# Shaping a nanobody against a CENP-V/GFA domain protein

The target, a CENP-V/GFA domain-containing protein from leotiomyceta: MSEGGCFCGKVRYSISGEPVTTALCHCLDCRKISGSTYSTNMLVKEDDFKVLSGNAKTISKTADSNKTITSHFCGDCGSTMWRDGPTFPGLKILKVGTLDDVDALAKAKPTVELFAPTRVEWVNEIPGAAQKQTMS

The starting binder, a 120-residue nanobody: QVQLVETGGGLVQAGGSLRLSCAASGNIKNLISMGWFRQAPGKQRELVAAITSSGKAYYADSVKGRFTISRDNTKGSVYLQMNSLKPEDTAVYYCAALALEPGVGYEYYWGRGTQVTVSS

Folding the sequences together gives this model.
């Protein structure tokens, strides 16, 4: 069992079991959401995910393909902790950097890079990771 | 490696009911959720309803209160009870399954679709 939360500590969550996969996402939305070169994501089953305390605020975006993704963030400190949506019922897309374990990112070497053509040119691809044009 | 077969489509008058069934076969133990999408001529495919292995259901706003989704996890089957049908429900209905694929993430599997036609 692992726990995590937002920067200010008001929203807390836990995950149990093993993640489905860990992925980098180079898409422009992930850049805006993270304020960074890419996001590092852990896909977990909804049944393995629990909110322990606090209430995340949400913001949703619907793509041209009618795919809606909802970001869950702390309304007080702004940390985005997970995303989900009706196009992936039963999954949570967790931001690995919000886990409490200081080694979480080291343990979560991505096996997939999403939106690889958009990768910032000075960022190398991860050896052995699948390189995807888009989400899949 | 999941195959989906839809049954139960057909022609029905407005106000009527239909029950769609979808049977999954193959490697069904990795299914996260199953559900129904629909596509009317000239329109994009849209989610109608989905249900997770734990039984949580999701519905499009246009069908809430009229449609009910249910799932038999042991058989890998999903059912859509469609009541109070309207002409705008006319579409090809596709069964879909979302599966976890270790090392890849997730993948959708699609049925061939079944026609639902609601006459006025």
């Amino acid at each position: 069992m692992s726990e995590g939360g937002c920067f200010c500590g008001k929203v807390r969550y836990s995950i149990s079991g093993e993640p489905v996969t860990t992925a980098l996402c180079h898409c422009l939305d992930c850049r805006k959401i993270s304020g960074s070169t890419y996001s590092t994501n852990m896909l977990v089953k909804e049944d393995d995910f629990k909110v322990l305390s606090g209430n995340a605020k949400t913001i949703s975006k619907t793509a041209d393909s009618n795919k809606t993704i909802t970001s869950h963030f702390c309304g007080d400190c702004g940390s985005t902790m997970w995303r989900d949506g009706p196009t992936f019922p039963g999954l949570k897309i967790l931001k690995v950097g919000t886990l409490d374990d200081v080694d979480a990112l080291a343990k979560a070497k991505p096996t997939v890079e999403l939106f690889a053509p958009t990768r910032v040119e000075w960022v190398n691809e991860i050896p052995g990771a699948a390189q995807k044009q888009t989400m899949s | 490696q999941v195959q989906l077969v839809e049954t139960g489509g057909g022609l029905v008058q407005a106000g009527g009911s239909l029950r769609l069934s979808c049977a999954a076969s193959g490697n069904i133990k990795n299914l996260i959720s199953m559900g129904w999408f629909r596509q009317a001529p000239g329109k994009q495919r849209e989610l109608v309803a989905a249900i997770t292995s734990s039984g949580k259901a999701y519905y499009a706003d246009s069908v809430k209160g009229r449609f009910t989704i249910s799932r038999d996890n042991t058989k890998g089957s999903v059912y859509l009870q469609m009541n109070s049908l309207k002409p705008e429900d006319t579409a090809v209905y596709y069964c879909a399954a979302l599966a976890l694929e270790p090392g890849v993430g997730y993948e959708y599997y699609w049925g061939r679709g079944t026609q639902v036609t609601v006459s006025s």

The site centers on the target's Pro86–Leu91 stretch, flanked by hydrophobic Val20 and Leu43 and acidic Glu46 and Asp47. At the start, the binder's CDR1 and CDR2 loops gather around target Pro89, CDR2 also reaches the acidic pair, and CDR3 lies over target Phe88 and Leu91. Numbering is sequential along each chain, with no antibody scheme.

All structures and binding outcomes here come from prediction rather than measurement. Each trial mutates the parent sequence, the best design up to that point, and is compared with it.

## Trial 1

Do Gly103Ser and Val104Pro make the binder–target association less stable?

Prediction: No, it becomes more stable, and both mutations enter the parent sequence. In CDR3, Val104 only grazes target Val112, whereas Pro104 packs against it and forms a backbone hydrogen bond with target Thr21. Ser103 finds no lasting partner. The binder's framework also gains contacts with target Ser65 and Lys67. Proline may stiffen the loop in a useful shape, though the two mutations are not separated.

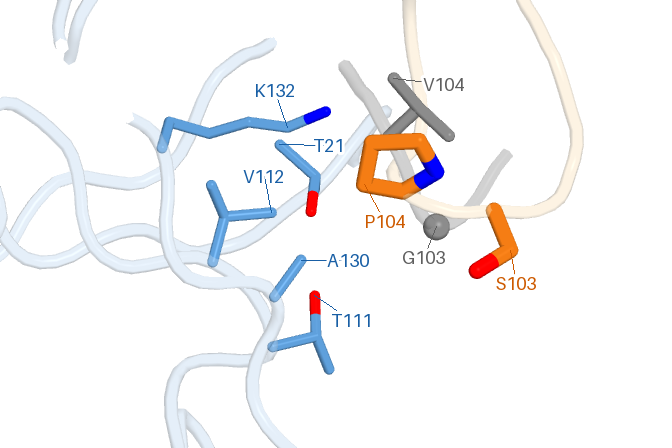
Val104Pro and Gly103Ser near target Thr21, Thr111 and Val112, with old side chains gray, new ones orange and target residues blue. These views use one predicted model apiece and draw its polar contacts as dashes; the text follows the consensus of the predictions, so the two can differ.

## Trial 2

How do Pro104Glu and Tyr108Asp rate as modifications to binding?

Prediction: Neutral, most likely, so the parent sequence stays. The pose shifts, and the new CDR3 acids form salt bridges, Glu104 with target Lys132 and Asp108 with target Lys67. Pro104's contacts disappear, as does Tyr108's hydrogen bond to the target's Thr87 backbone. The gains seem only to offset the losses.

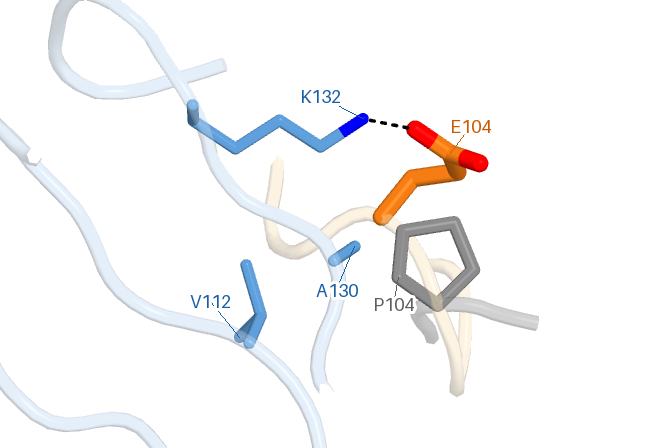
Pro104Glu with target Val112, Ala130 and Lys132.

## Trial 3

Up, down or flat: where does binding go after Thr52Ser and Ser54Arg?

Prediction: Down, and neither is kept. In CDR2, Ser52 hydrogen-bonds to target Glu46 but gives up threonine's packing on target Pro89 and Gly90. Arg54 trades serine's hydrogen bond to that glutamate for packing on both target acids and a salt bridge with Asp47. Pinning down a long, flexible arginine may cost more than the bridge repays.

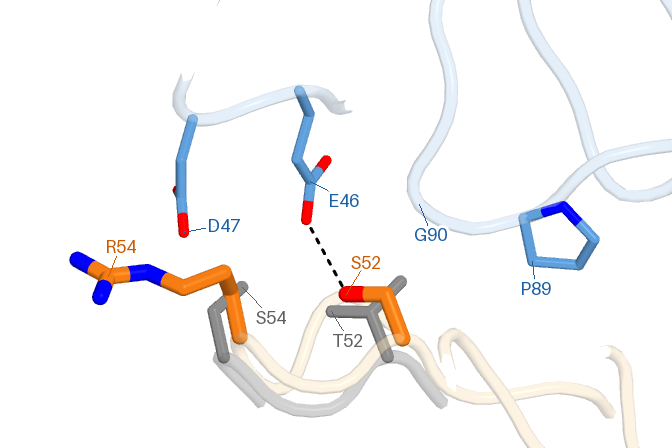
Thr52Ser and Ser54Arg with target Glu46, Asp47, Pro89 and Gly90.

## Trial 4

Does the Tyr106Thr variant enhance binding to the target?

Prediction: No, it reduces binding sharply and is discarded. Tyr106 in CDR3 rests against target Thr21, Leu43 and Phe88 and hydrogen-bonds to the target's Met135 backbone. With threonine, the binder cannot be placed reliably. The short side chain probably fails to cover this largely hydrophobic patch.

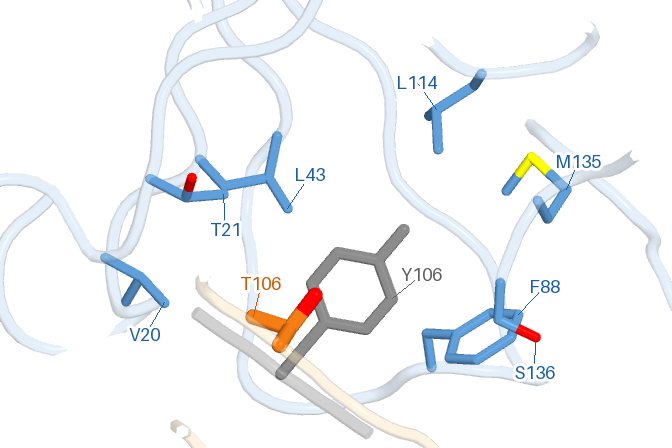
Tyr106Thr with target residues including Thr21, Leu43, Phe88 and Met135.

## Trial 5

Does Tyr108Arg make this binder stickier?

Prediction: Yes, stickier, and Arg108 joins the parent sequence. It keeps tyrosine's hydrogen bond to the target's Thr87 backbone and its packing on target Ser136. It adds packing on target Phe88 and a hydrogen bond to the Met135 backbone, while binder Tyr106 switches its bond from Met135 to Ser136. Arginine's reach and multiple donors plausibly suit these backbone oxygens.

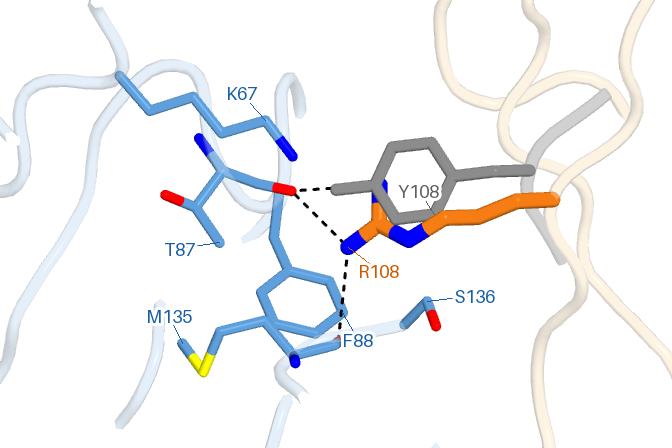
Tyr108Arg with target Thr87, Phe88, Met135 and Ser136.

## Trial 6

Do Ser33Gly, Thr52Ser and Ser103Phe make the association less stable?

Prediction: No, stability rises, and all three carry forward. Phe103 gives an idle CDR3 position packing against target Thr111 and Ala130. Gly33 in CDR1 loses serine's hydrogen bond and packing at target Pro89. Ser52 retains the bond to target Glu46 while shedding contact with Pro89 and Gly90, and binder Ala50 gains contact with target Pro86. The new aromatic surface may outweigh the losses, but no mutation is isolated.

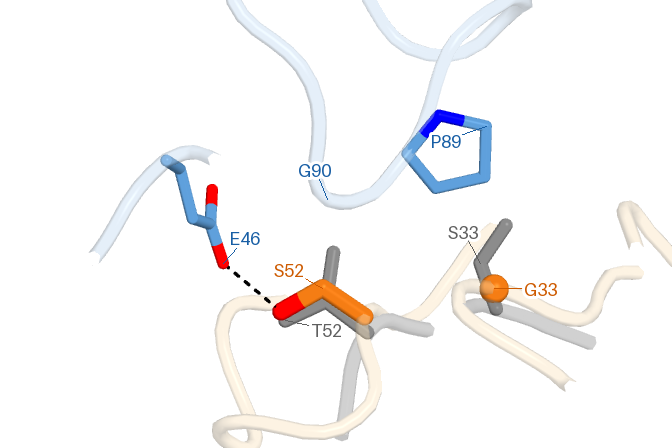
Thr52Ser and Ser33Gly with target Glu46, Pro89 and Gly90.

## Trial 7

How do Ser52Ile and Ser54Asp rate as modifications to binding?

Prediction: Very harmful, most likely, and both are dropped. The parent's two serines each hydrogen-bond to target Glu46. Ile52 packs on target Pro89 instead, and Asp54 sets a negative charge beside the glutamate. Lost bonds and charge repulsion together offer a likely explanation.

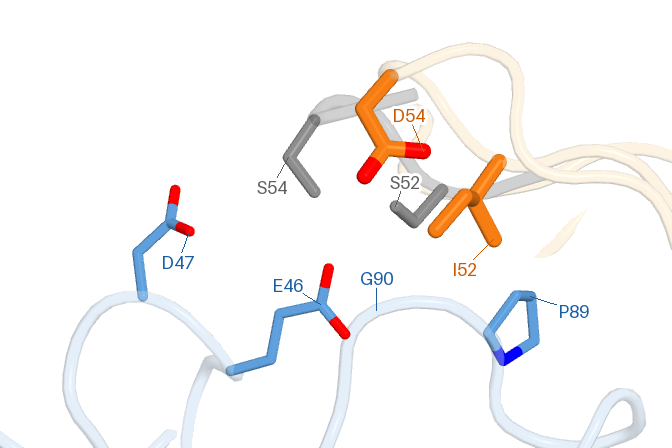
Ser52Ile and Ser54Asp with target Glu46, Asp47, Pro89 and Gly90.

## Trial 8

Is binding up, down or flat after Ile32Val and Leu100Val?

Prediction: Up, and both valines are kept. Position 32 in CDR1 moves its contact from target Gly90 to Leu91, while Val100 in CDR3 meets target Val20 and Lys45 just as leucine does. Binder Arg108 picks up its Met135 backbone bond again, and binder Glu107 loses a salt bridge with target Lys132. The smaller side chains may seat more neatly, although the contacts give no clear cause.

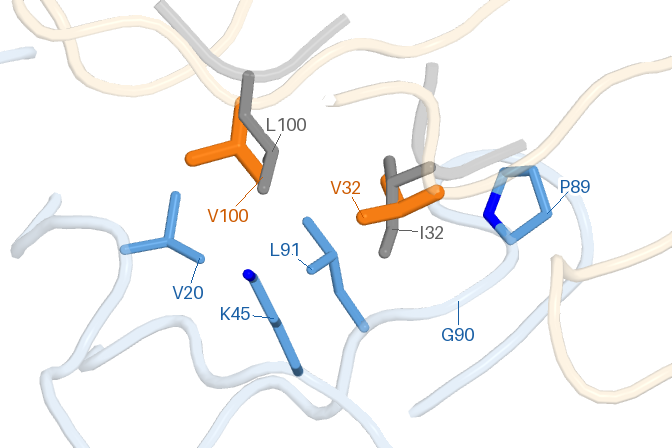
Ile32Val and Leu100Val with target Val20, Lys45, Gly90 and Leu91.

## Trial 9

Does the Ser52Trp variant enhance binding?

Prediction: No, binding falls steeply, and Ser52 stays. Serine hydrogen-bonds to target Glu46, whereas the tryptophan variant has no dependable bound arrangement. Its large ring is probably too bulky for the space beside target Glu46 and Pro89.

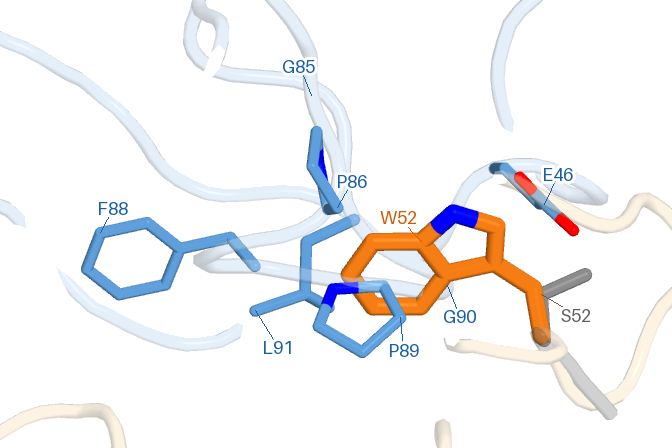
Ser52Trp laid onto the parent's pose, with target residues including Glu46, Phe88 and Pro89.

## Trial 10

Do Ser52Gly, Leu98Ile and Glu107Asp make the binder stickier?

Prediction: No, less sticky, so the parent sequence stands. Gly52 cannot make serine's side-chain bond to target Glu46. In CDR3, Ile98 keeps target Phe88 but exchanges Leu91 for Pro89, and neither acid at 107 has a steady partner. Binder Arg108 also lets go of target Met135 and Ser136. New CDR2 hydrogen bonds to the target's acidic pair apparently do not compensate.

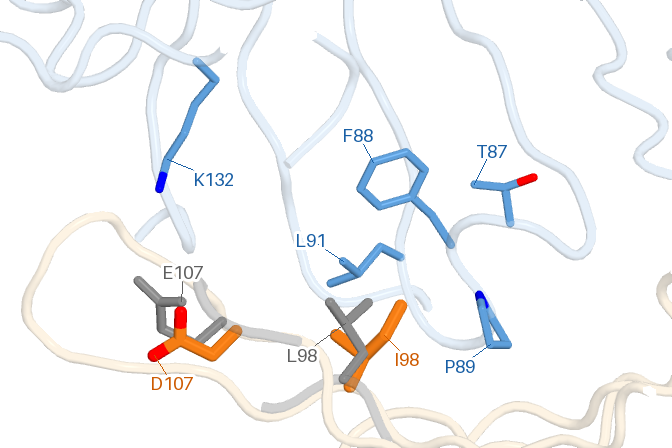
Leu98Ile and Glu107Asp with target Phe88, Pro89, Leu91 and Lys132.

## Trial 11

Do Tyr58Pro and Pro104Ser make the association less stable?

Prediction: Yes, far less stable, and neither is adopted. In the parent, CDR2's Tyr58 lies against target Gly85 and Pro86, while Pro104 makes backbone bonds to target Thr21 and Thr111 and packs on Thr111 and Ala130. The variant yields no trustworthy pose. Proline might distort the strand at 58, or serine might loosen CDR3, and either could be responsible.

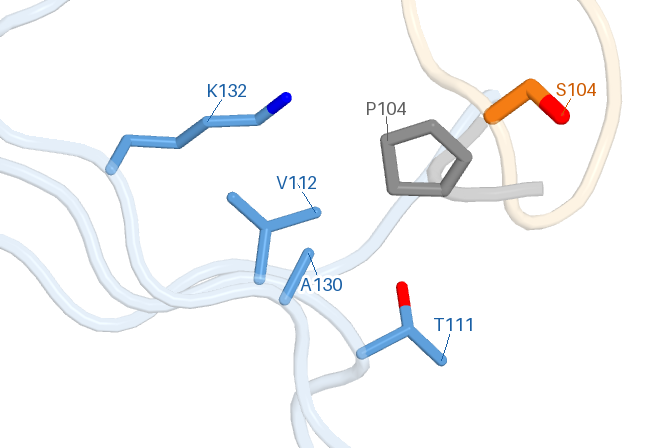
Pro104Ser with target Thr111, Val112, Ala130 and Lys132.

## Trial 12

How do Gly33Ser and Ser54Asn rate as modifications to binding?

Prediction: Harmful, most likely, and both are set aside. Ser33 restores packing and a hydrogen bond at target Pro89, and Asn54 bonds to both target Glu46 and Asp47, where serine reaches only Glu46. Elsewhere, binder Ala50 loses its packing on target Pro86, and Arg108 its packing on target Thr87. The richer local contacts do not explain the decline, though a small change in seating might.

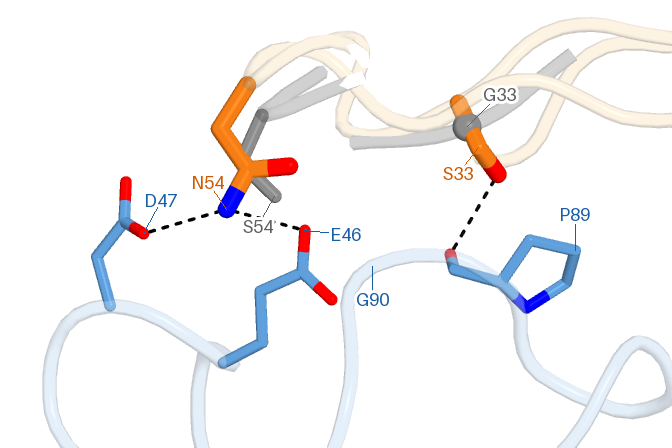
Ser54Asn and Gly33Ser with target Glu46, Asp47, Pro89 and Gly90.

## Trial 13

Is binding up, down or flat after Leu31Ile and Glu101Val?

Prediction: Up, and both enter the parent sequence. Neither position 31 in CDR1 nor 101 in CDR3 touches the target consistently, before or after, and binder Tyr106 loses its packing on target Thr21. The contacts do not account for the gain, which could involve loop shape or the removed charge.

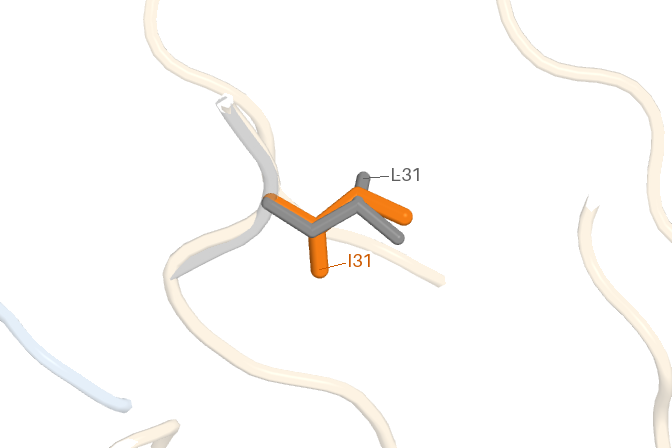
Leu31Ile, with no target residue close enough to be drawn.

## Trial 14

Does the variant with Ser52Gly and Leu98Phe enhance binding?

Prediction: No, it greatly reduces binding and is not kept. Gly52 again forfeits the bond to target Glu46. Leu98 fits against target Phe88, Pro89 and Leu91, but Phe98 retains only Pro89. Binder Arg108 also loses its hold on target Thr87 and Phe88, suggesting that the larger ring may disturb neighboring CDR3 contacts.

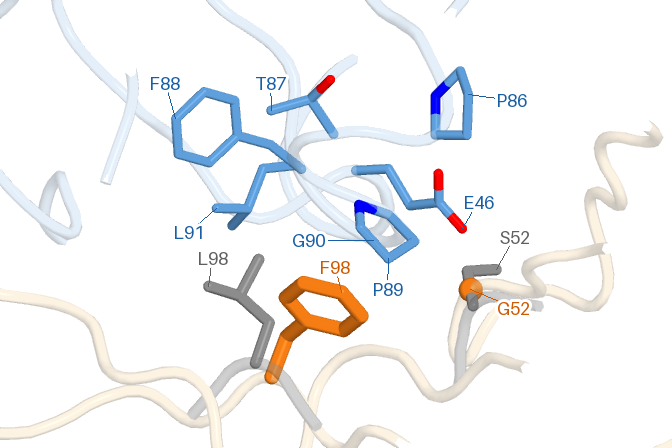
Leu98Phe and Ser52Gly with target Glu46, Thr87, Phe88, Pro89 and Leu91.

## Trial 15

Do Met34Leu and Ser52Asn make the binder stickier?

Prediction: No, less sticky, and the parent sequence is unchanged. Either side chain at 34 in CDR1 merely brushes target Pro89. Asn52 keeps the bond to target Glu46 and adds packing on Pro89, but binder Ser54 loses its own bond to that glutamate, and Tyr58 loses contact with target Gly85. Asparagine may crowd its CDR2 neighbors.

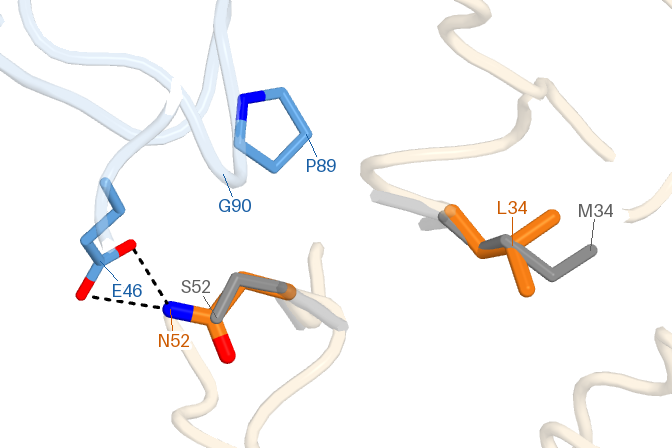
Ser52Asn and Met34Leu with target Glu46, Pro89 and Gly90.

## What this target wants from a binder

The best design comes from trial 13, with a confidently modelled interface and far better predicted binding than the start: QVQLVETGGGLVQAGGSLRLSCAASGNIKNIVGMGWFRQAPGKQRELVAAISSSGKAYYADSVKGRFTISRDNTKGSVYLQMNSLKPEDTAVYYCAALAVVPFPGYERYWGRGTQVTVSS

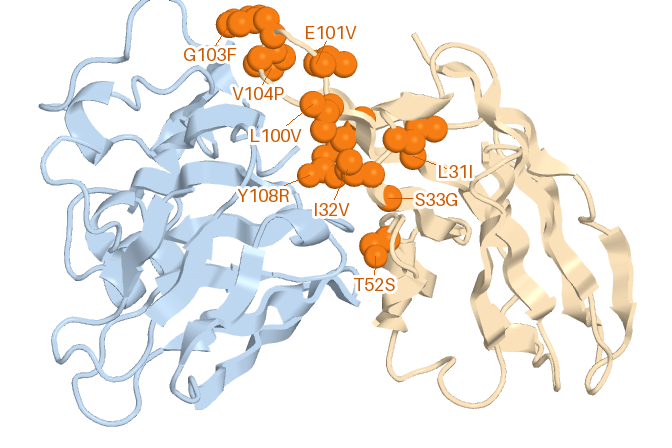
The final complex, with the target pale blue, the binder pale orange and side chains that differ from the start as orange spheres.

The predictions favor a CDR3 that covers the hydrophobic surface around target Phe88. Single mutations give the clearest evidence, supporting tyrosine over threonine at 106, against target Leu43 and Phe88, and arginine over tyrosine at 108, reaching the target's Thr87 and Met135 backbones.

Combined mutations suggest leucine at 98, valines at 32 and 100, and Phe103 and Pro104 near target Thr111. In CDR2, the favored arrangement has small hydrogen-bond donors, Ser52 and Ser54, sharing target Glu46, with Ala50 and Tyr58 against target Pro86. The binder's framework residues Glu46, Leu47 and Ala60 add support around target Ser65 and Asn66.

The predictions argue most directly against tryptophan at 52 and threonine at 106. Less directly, they disfavor losing the hydroxyl at 52, an acid or longer side chain at 54, an aromatic ring at 98, and Pro58 combined with Ser104. Added salt bridges bring no predicted gain in the variants that make them.